The starting design was an antibody Fv that sat against the strands of a DUF3006 family protein from Natronomonas, chiefly through heavy-chain CDR-H2 and CDR-H3.

Target, possibly one domain of the protein: MTLLSGSAVAADAGDTAVVDQVGEEYALIFVEEGGQQEGRLVETTELPEEGRHANAVLREVDGEWTYDEAETERRYEAAQSRFDELSEDL

Starting design: VH: QVQLQESGPGLVKPSQTLSLSCTVSGGSIPLSDFSLSWIRQYPGKGLEWIGYINPNGRPIYNPSLKSRITISQHTSENQFSLKLNSVTVADTAVYYCARQLLFYELSEDNNIWGQGTMVTVSS VL: QSVLTQPPSASGSPGQSVTISCTGTSSDIGEYGYISWYQHHPGKAPKLIISEVSSRLSGVPDRFSGSKSGNTASLTVSGLQAEDEAEYYCSSLARSGLLVFGGGTKLTVL

Here is the predicted structure of the unmutated complex.
């Protein structure tokens, strides 16, 4: 068991997923497992409201998807930095 | 407006590896929002989806081709790549890269395809 | 071999209507209703014209319409014009999150 920042008790980490696209009834997410990604359609209502957008990072906790805001922001900032470097060359 | 352009050899011999690149230009769209498919069209036949990659993960491949495909993102080079191993005449096709809209969207700005590149596999 | 089945050709005279079918399995097409249609003129990139079964993309004339019944999607082109002569492809987002395509239909305007 690993304690996280803020002294939270670490739960067994479930899968991580990234939201690709969100429709009215279904969303496409990519579940990350062992260095692989697997596409999965899920009902939009199965997603936390905060994570119903492209590039939202989700964590599976007790059979439910939860929004990981910190990782979402971290990945966004990393991708934006790579894109900004590309745009400067233009 | 974002544009895509495929490039690669026009002719490849059987058993060799086909390598294609897809260059992104004119873009103000963050690559973190840029998911990309490779699609091919056989001569006189329909389209076949090869695989899909988003910026945050590893690619998803068409199961019929999975053992021969590698799709990669090269962000520093503003490119995506496709490698297809052990080609045969059956791999002769026009190859497209495309950002694909899967769900309802009224704007053409999110439906971006390259113009395609012809690859012939012949001995 | 394409996952979705389309007739290889279709034709009509100017002003008439033509319907192109697209059929697959329940897991490939029937369950989720995420059907798209592409128009492909030779020498140009394919263009998405219909998404989510029946929703036209911006700039697509309303004479293009889509529908689905069971495991069959249909594209209807009414009021045919010479410029509608093209190849038309259906695609679907399968249950596995994989994209599947039809073999294409060559539409001829007589």
């Amino acid at each position: 068991m690993t304690l996280l920042s803020g002294s939270a008790v670490a739960a067994d980490a479930g899968d991580t997923a990234v939201v690709d696209q969100v429709g009215e009834e279904y969303a496409l997410i990519f579940v990350e497992e062992g260095g692989q990604q697997e596409g999965r359609l899920v009902e939009t209502t199965e997603l936390p409201e905060e994570g119903r957008h492209a590039n939202a990072v989700l964590r599976e906790v007790d059979g439910e998807w939860t929004y990981d805001e910190a990782e979402t922001e971290r990945r966004y900032e990393a991708a934006q930095s790579r894109f900004d470097e590309l745009s400067e060359d233009l | 407006q974002v544009q895509l352009q495929e490039s690669g050899p026009g002719l490849v011999k059987p058993s060799q590896t086909l390598s294609l690149s897809c260059t992104v230009s004119g873009g103000s769209i963050p690559l973190s929002d840029f998911s990309l498919s490779w699609i091919r069209q056989y001569p006189g036949k329909g389209l076949e989806w090869i695989g899909y990659i988003n910026p945050n993960g590893r690619p998803i491949y068409n199961p019929s081709l999975k053992s021969r495909i590698t799709i990669s993102q090269h962000t520093s080079e503003n490119q995506f790549s496709l490698k297809l191993n052990s080609v045969t005449v059956a791999d002769t096709a026009v190859y497209y890269c495309a950002r694909q809209l899967l769900f309802y969207e009224l704007s053409e700005d999110n439906n971006i395809w390259g113009q395609g590149t012809m690859v012939t596999v012949s001995s | 071999q394409s996952v979705l089945t389309q007739p290889p050709s279709a034709s009509g005279s100017p002003g008439q209507s033509v319907t192109i079918s697209c059929t697959g399995t329940s897991s490939d097409i029937g369950e989720y209703g995420y059907i798209s249609w592409y128009q492909h003129h030779p020498g140009k990139a394919p263009k998405l014209i219909i998404s989510e079964v029946s929703s036209r993309l911006s700039g697509v004339p309303d004479r293009f319409s889509g529908s689905k019944s069971g495991n069959t999607a249909s594209l209807t082109v009414s009021g045919l014009q010479a410029e509608d002569e093209a190849e038309y492809y259906c695609s679907s987002l399968a249950r596995s999150g994989l994209l599947v395509f039809g073999g294409g239909t060559k539409l001829t305007v007589l």

All structures here were computed, and every statement about binding comes from a prediction rather than a measurement. Numbering is sequential along each chain, with antibody residues labelled heavy or light.

In CDR-H2, heavy Tyr52 and Asn56 hydrogen-bonded to target Asp20 and Asn55, respectively, while heavy Ile60 rested on target Phe30. In CDR-H3, heavy Gln100 and Leu102 made backbone hydrogen bonds to target Gln21, and heavy Phe103 covered target Gln21, Val22, Gly23, Tyr26, Ala27, Leu28 and Leu41. Light Tyr32 and Tyr34 lay against target Leu41 and Tyr26, respectively.

## Heavy Y52W

Heavy Y52W was expected to leave binding about the same. Tryptophan lost the tyrosine's hydrogen bond and packing with target Asp20, and heavy Asn56 lost its bond to target Asn55. New contacts, heavy Tyr104 with target Gln21 and light Leu93 with target Leu28, may have compensated.

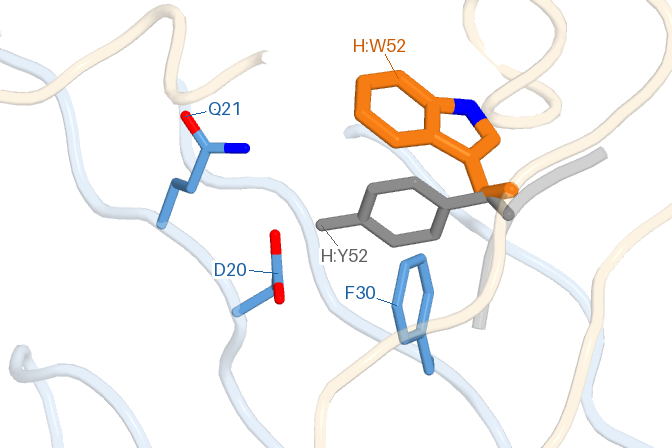
Heavy Y52W near target Asp20, Gln21 and Phe30, with the old side chain gray, the new one orange and target residues blue. In every panel, a dashed line is a polar contact in that particular model; a bond that most other predictions lack is treated as absent in the text.

## Heavy Y52F, L101I and F103K

Together, heavy Y52F, L101I and F103K were expected to hurt. The mutant could not be placed reliably on the target. Putting charged lysine on the largely nonpolar patch under heavy Phe103 was a plausible cause, but was not tested alone.

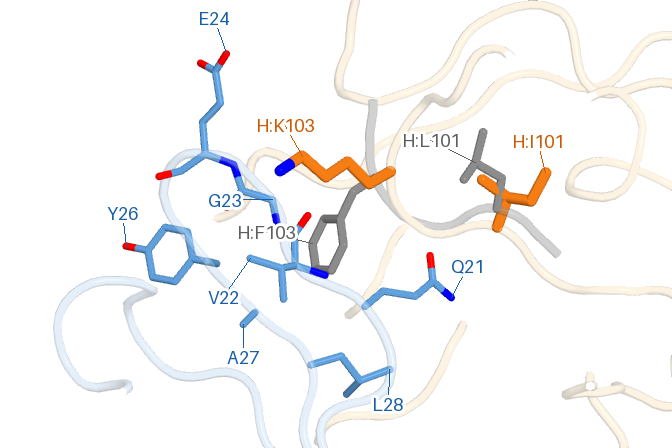
Heavy F103K and L101I, laid onto the earlier pose, near target Gln21, Tyr26 and Leu28.

## Heavy S32K

Heavy S32K made no appreciable predicted difference. The pose shifted, but neither serine nor lysine at this CDR-H1 position held a lasting contact with the target.

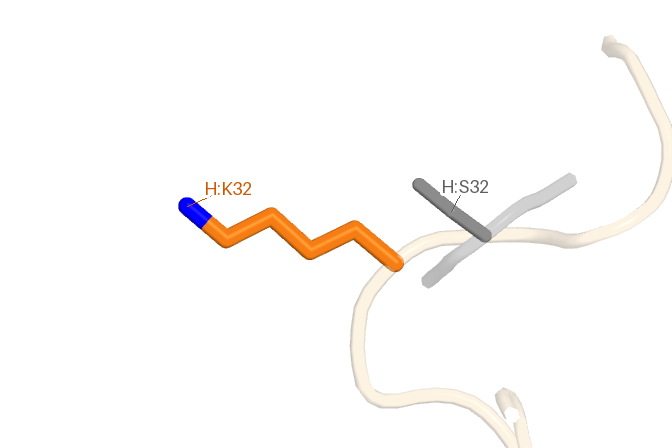
Heavy S32K, with the old binder laid onto the new pose and no target residue close enough to draw.

## Heavy R58Q

The heavy R58Q mutant was expected to match the running best. Arginine and glutamine both only grazed target Gln37, suggesting that the charge contributed little in this design.

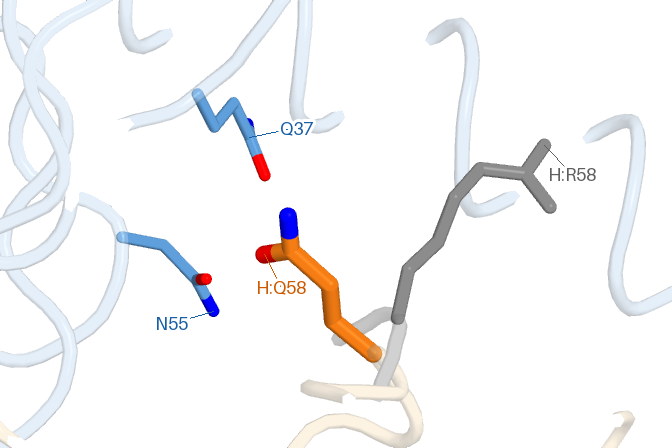
Heavy R58Q near target Gln37 and Asn55, with the old binder laid onto the new pose.

## Heavy Y52F

On its own, heavy Y52F was expected neither to help nor to hurt. Removing the hydroxyl ended the hydrogen bond to target Asp20, but the ring stayed against that residue and also reached target Phe30. This mutation alone therefore did not account for the earlier triple mutant's decline.

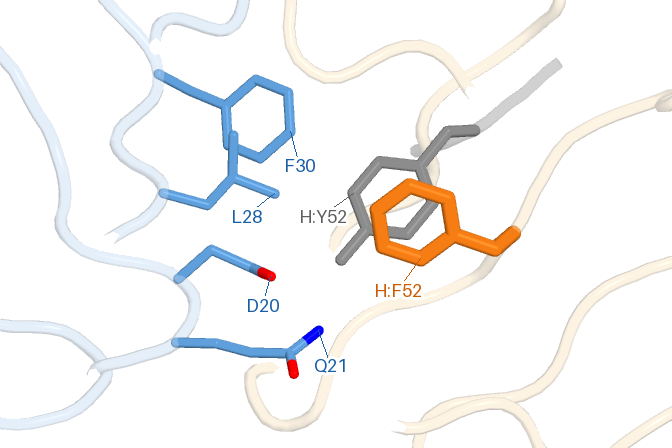
Heavy Y52F among target Asp20, Gln21, Leu28 and Phe30.

## Heavy R58I, L101P and F103Y

Predicted binding held steady with heavy R58I, L101P and F103Y. In a shifted pose, heavy Tyr103 gave up most of the phenylalanine's patch, keeping target Gln21 and adding a backbone hydrogen bond to it. The isoleucine and proline made only glancing contacts. Broad coverage from this position thus appeared dispensable.

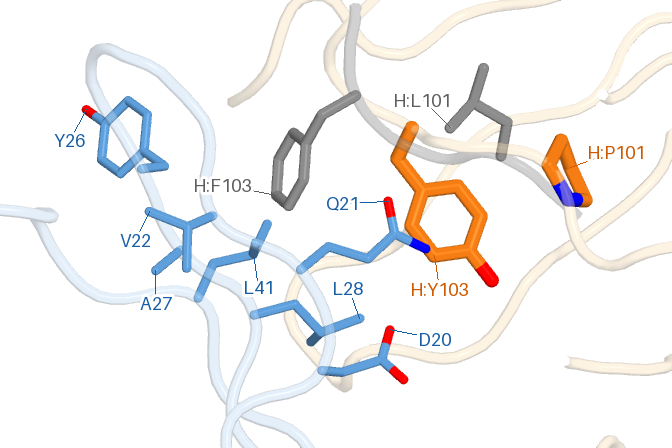
Heavy F103Y and L101P near target Gln21, Tyr26 and Leu28.

## Heavy R58K

Heavy R58K was expected to be neutral. As the pose moved, lysine packed against target Gln37 and hydrogen-bonded to it, where arginine had merely brushed it. The closer contact brought no predicted benefit.

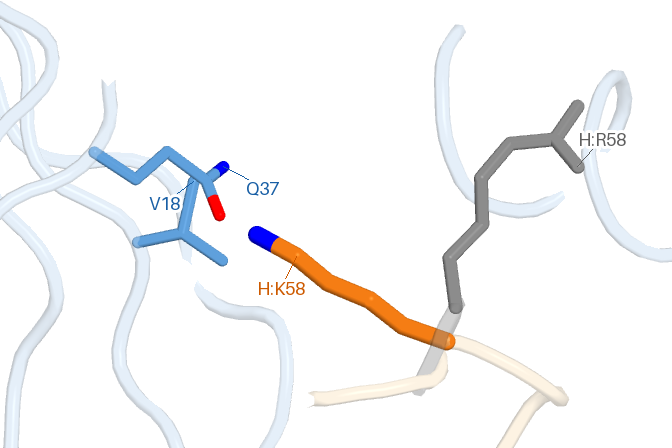
Heavy R58K near target Val18 and Gln37, with the old binder laid onto the new pose.

## Heavy I60A

Little change was expected from heavy I60A. Alanine still reached target Phe30, so a small nonpolar group seemed sufficient, although heavy Phe103 lost contact with target Leu41.

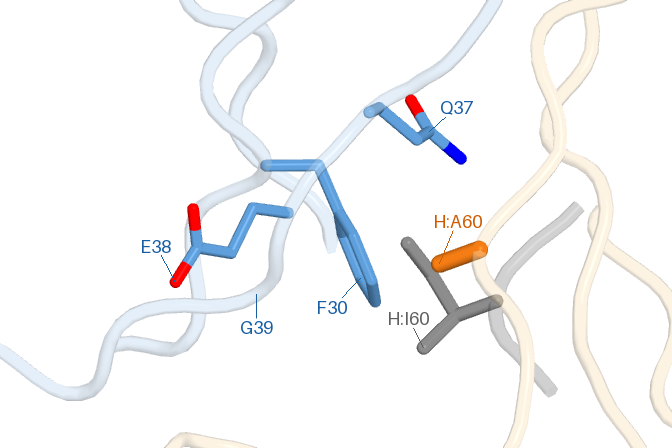
Heavy I60A beside target Phe30, Gln37, Glu38 and Gly39.

## Light S96N

Light S96N was expected to help, and the mutant became the running best. Both serine and asparagine at this CDR-L3 position only skimmed target Gly39 and Arg40, so the contacts did not explain the gain.

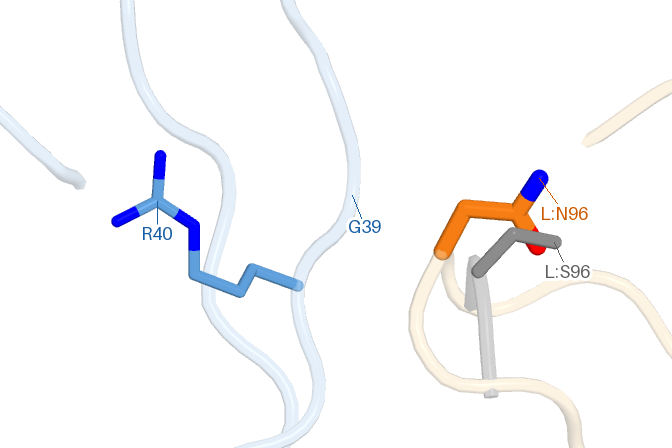
Light S96N beside target Gly39 and Arg40.

## Heavy N54Y and I60Y, light Y34N

Combining heavy N54Y and I60Y with light Y34N was expected to hurt. Heavy Tyr54 lost the asparagine's hydrogen bond to target Asp20, though both new tyrosines spread over target Phe30 and nearby residues. Light Asn34 no longer rested on target Tyr26. The pose shifted, and heavy Phe103 left target Ala27 and Leu28. The added bulk apparently did not offset these losses, but no single mutation could be blamed.

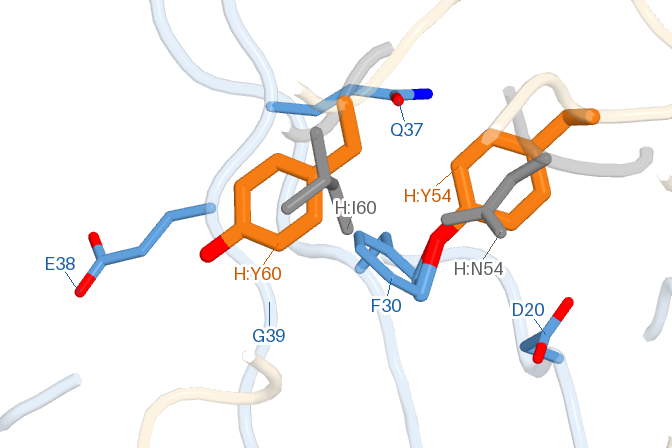
Heavy N54Y and I60Y near target Asp20, Phe30 and Gln37, with the old binder laid onto the new pose.

## Heavy P59T

Heavy P59T, in CDR-H2, was expected to help and was carried forward alongside light S96N. Proline had made no stable contact, and threonine only brushed target Phe30 and Gln37. However, heavy Tyr52 and the heavy Gln100 backbone gained hydrogen bonds to target Gln21, and heavy Ile60 reached target Leu28. Removing proline's backbone constraint may have let the loop settle more closely.

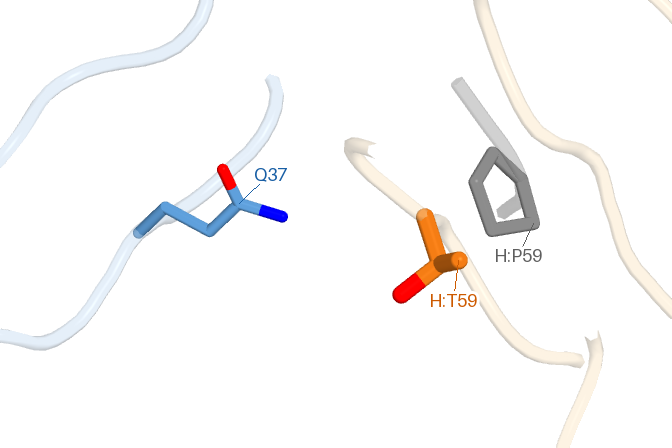
Heavy P59T near target Gln37.

## Heavy F103L

With heavy F103L, predicted binding stayed level. Leucine kept target Gln21, Ala27, Leu28 and Leu41, lost target Val22, Gly23 and Tyr26, and added a backbone hydrogen bond to target Gln21. Neighboring CDR-H3 residues traded contacts. An aromatic ring seemed unnecessary here.

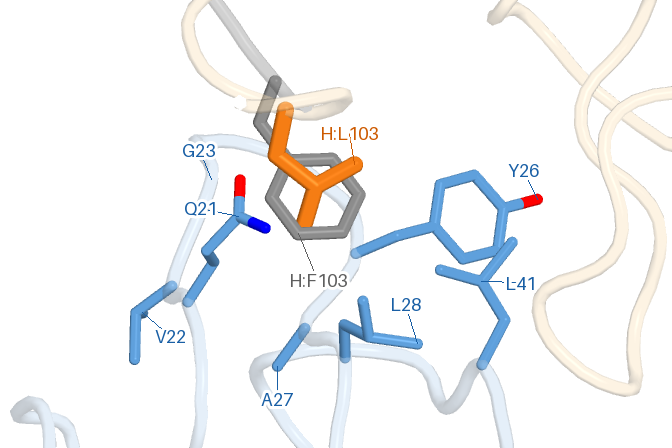
Heavy F103L near target Gln21, Ala27, Leu28 and Leu41.

## Heavy Y52S, L102Y and Y104S

The mutant carrying heavy Y52S, L102Y and Y104S was expected to bind less well. Heavy Ser52 lost target Asp20 and Gln21, heavy Ser104 lost target Gly23, and heavy Tyr102 kept target Gln21 but not Leu28. The pose moved, and heavy Asn54 also lost its bond to target Asp20. The serines were probably too short to replace the rings, though their separate effects were unresolved.

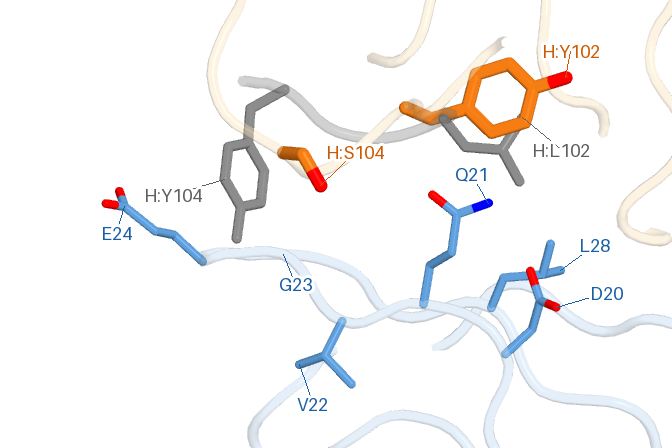
Heavy L102Y and Y104S near target Gln21, Gly23 and Leu28.

## Heavy P55Y, I60Q and L102M

Heavy P55Y, I60Q and L102M were together expected to hurt severely. Heavy Tyr55 gained packing on target Asn55, but polar heavy Gln60 left target Leu28 and Phe30, and heavy Met102 held no steady contact. Hydrogen bonds to target Gln21 disappeared from heavy positions 52, 100 and 102. Losing both nonpolar packing and these bonds probably outweighed the new contacts.

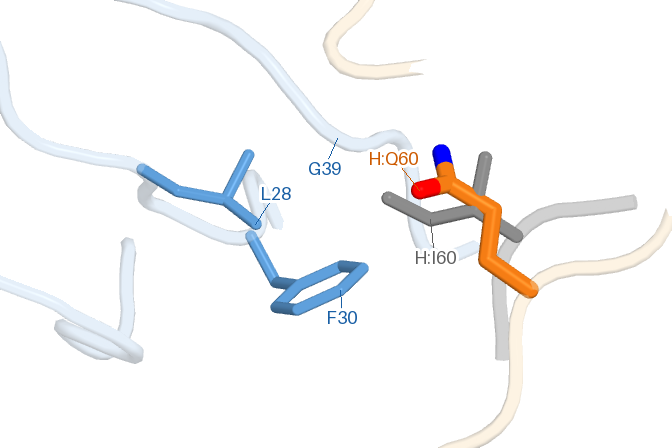
Heavy I60Q near target Leu28, Phe30 and Gly39.

## Heavy F103I, light A94L and L98N

Heavy F103I with light A94L and L98N was expected to help, and all three entered the running best. Heavy Ile103 retained only target Gln21 from the phenylalanine's patch, adding a backbone hydrogen bond to it, while heavy Ile60 gained target Gly39. In CDR-L3, light position 94 still just grazed target Leu41, and light position 98 remained without steady contact. The contacts did not clearly explain the gain or single out one mutation.

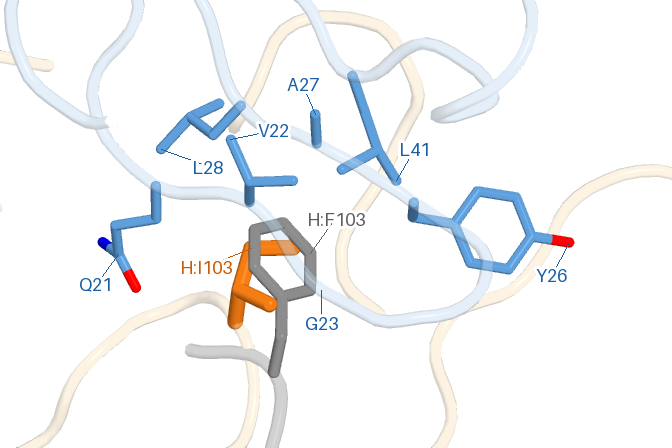
Heavy F103I near target Gln21, Tyr26, Leu28 and Leu41.

## Heavy Y52S

Alone, heavy Y52S was expected to hurt greatly. Serine lost the hydrogen bonds to target Asp20 and Gln21 and the packing on target Asp20. Heavy Arg58 also lost its bond to target Gln37, and heavy Ile60 left target Gly39. Since phenylalanine and tryptophan had been tolerated in the starting design, a large ring may have mattered more than a hydroxyl, perhaps by supporting CDR-H2.

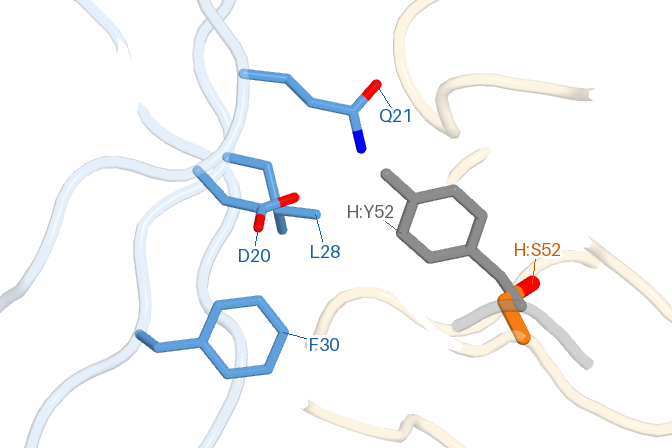
Heavy Y52S among target Asp20, Gln21, Leu28 and Phe30.

## Final design and the target's preferences

The best design carried heavy P59T and F103I with light A94L, S96N and L98N. It was predicted to bind far better than the start, with a confidently modelled interface.

Final design: VH: QVQLQESGPGLVKPSQTLSLSCTVSGGSIPLSDFSLSWIRQYPGKGLEWIGYINPNGRTIYNPSLKSRITISQHTSENQFSLKLNSVTVADTAVYYCARQLLIYELSEDNNIWGQGTMVTVSS VL: QSVLTQPPSASGSPGQSVTISCTGTSSDIGEYGYISWYQHHPGKAPKLIISEVSSRLSGVPDRFSGSKSGNTASLTVSGLQAEDEAEYYCSSLLRNGNLVFGGGTKLTVL

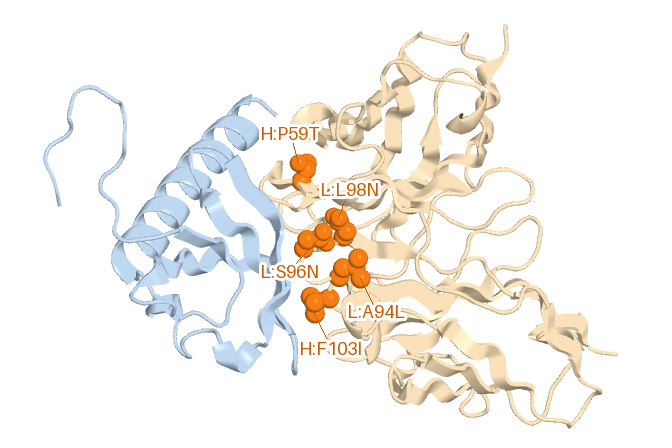
The whole final complex, with the target pale blue, the binder pale orange and side chains that differ from the start as orange spheres.

The predictions favored hydrogen bonding to target Asp20 and Gln21, supplied by heavy Tyr52, heavy Asn54 and the CDR-H3 backbone, with an aromatic ring at heavy 52. They also favored nonpolar side chains at heavy 60 and 102 over target Phe30 and Leu28. Heavy 103 accepted aromatic or aliphatic residues, and threonine was preferred to proline at heavy 59.

Light Tyr32, Tyr34 and Leu93 covered target Tyr26 and Leu41, and asparagine was favored over serine at light 96 for unclear reasons. Heavy Arg58 ended in a salt bridge with target Glu32, though it had been replaceable early on and lay near the like-charged target Arg75.

The clearest thing to avoid was serine at heavy 52. On weaker evidence from combined mutations, the predictions also disfavored lysine at heavy 103, glutamine at heavy 60, and added CDR-H2 bulk that cost the hydrogen bonds to target Asp20 or Gln21.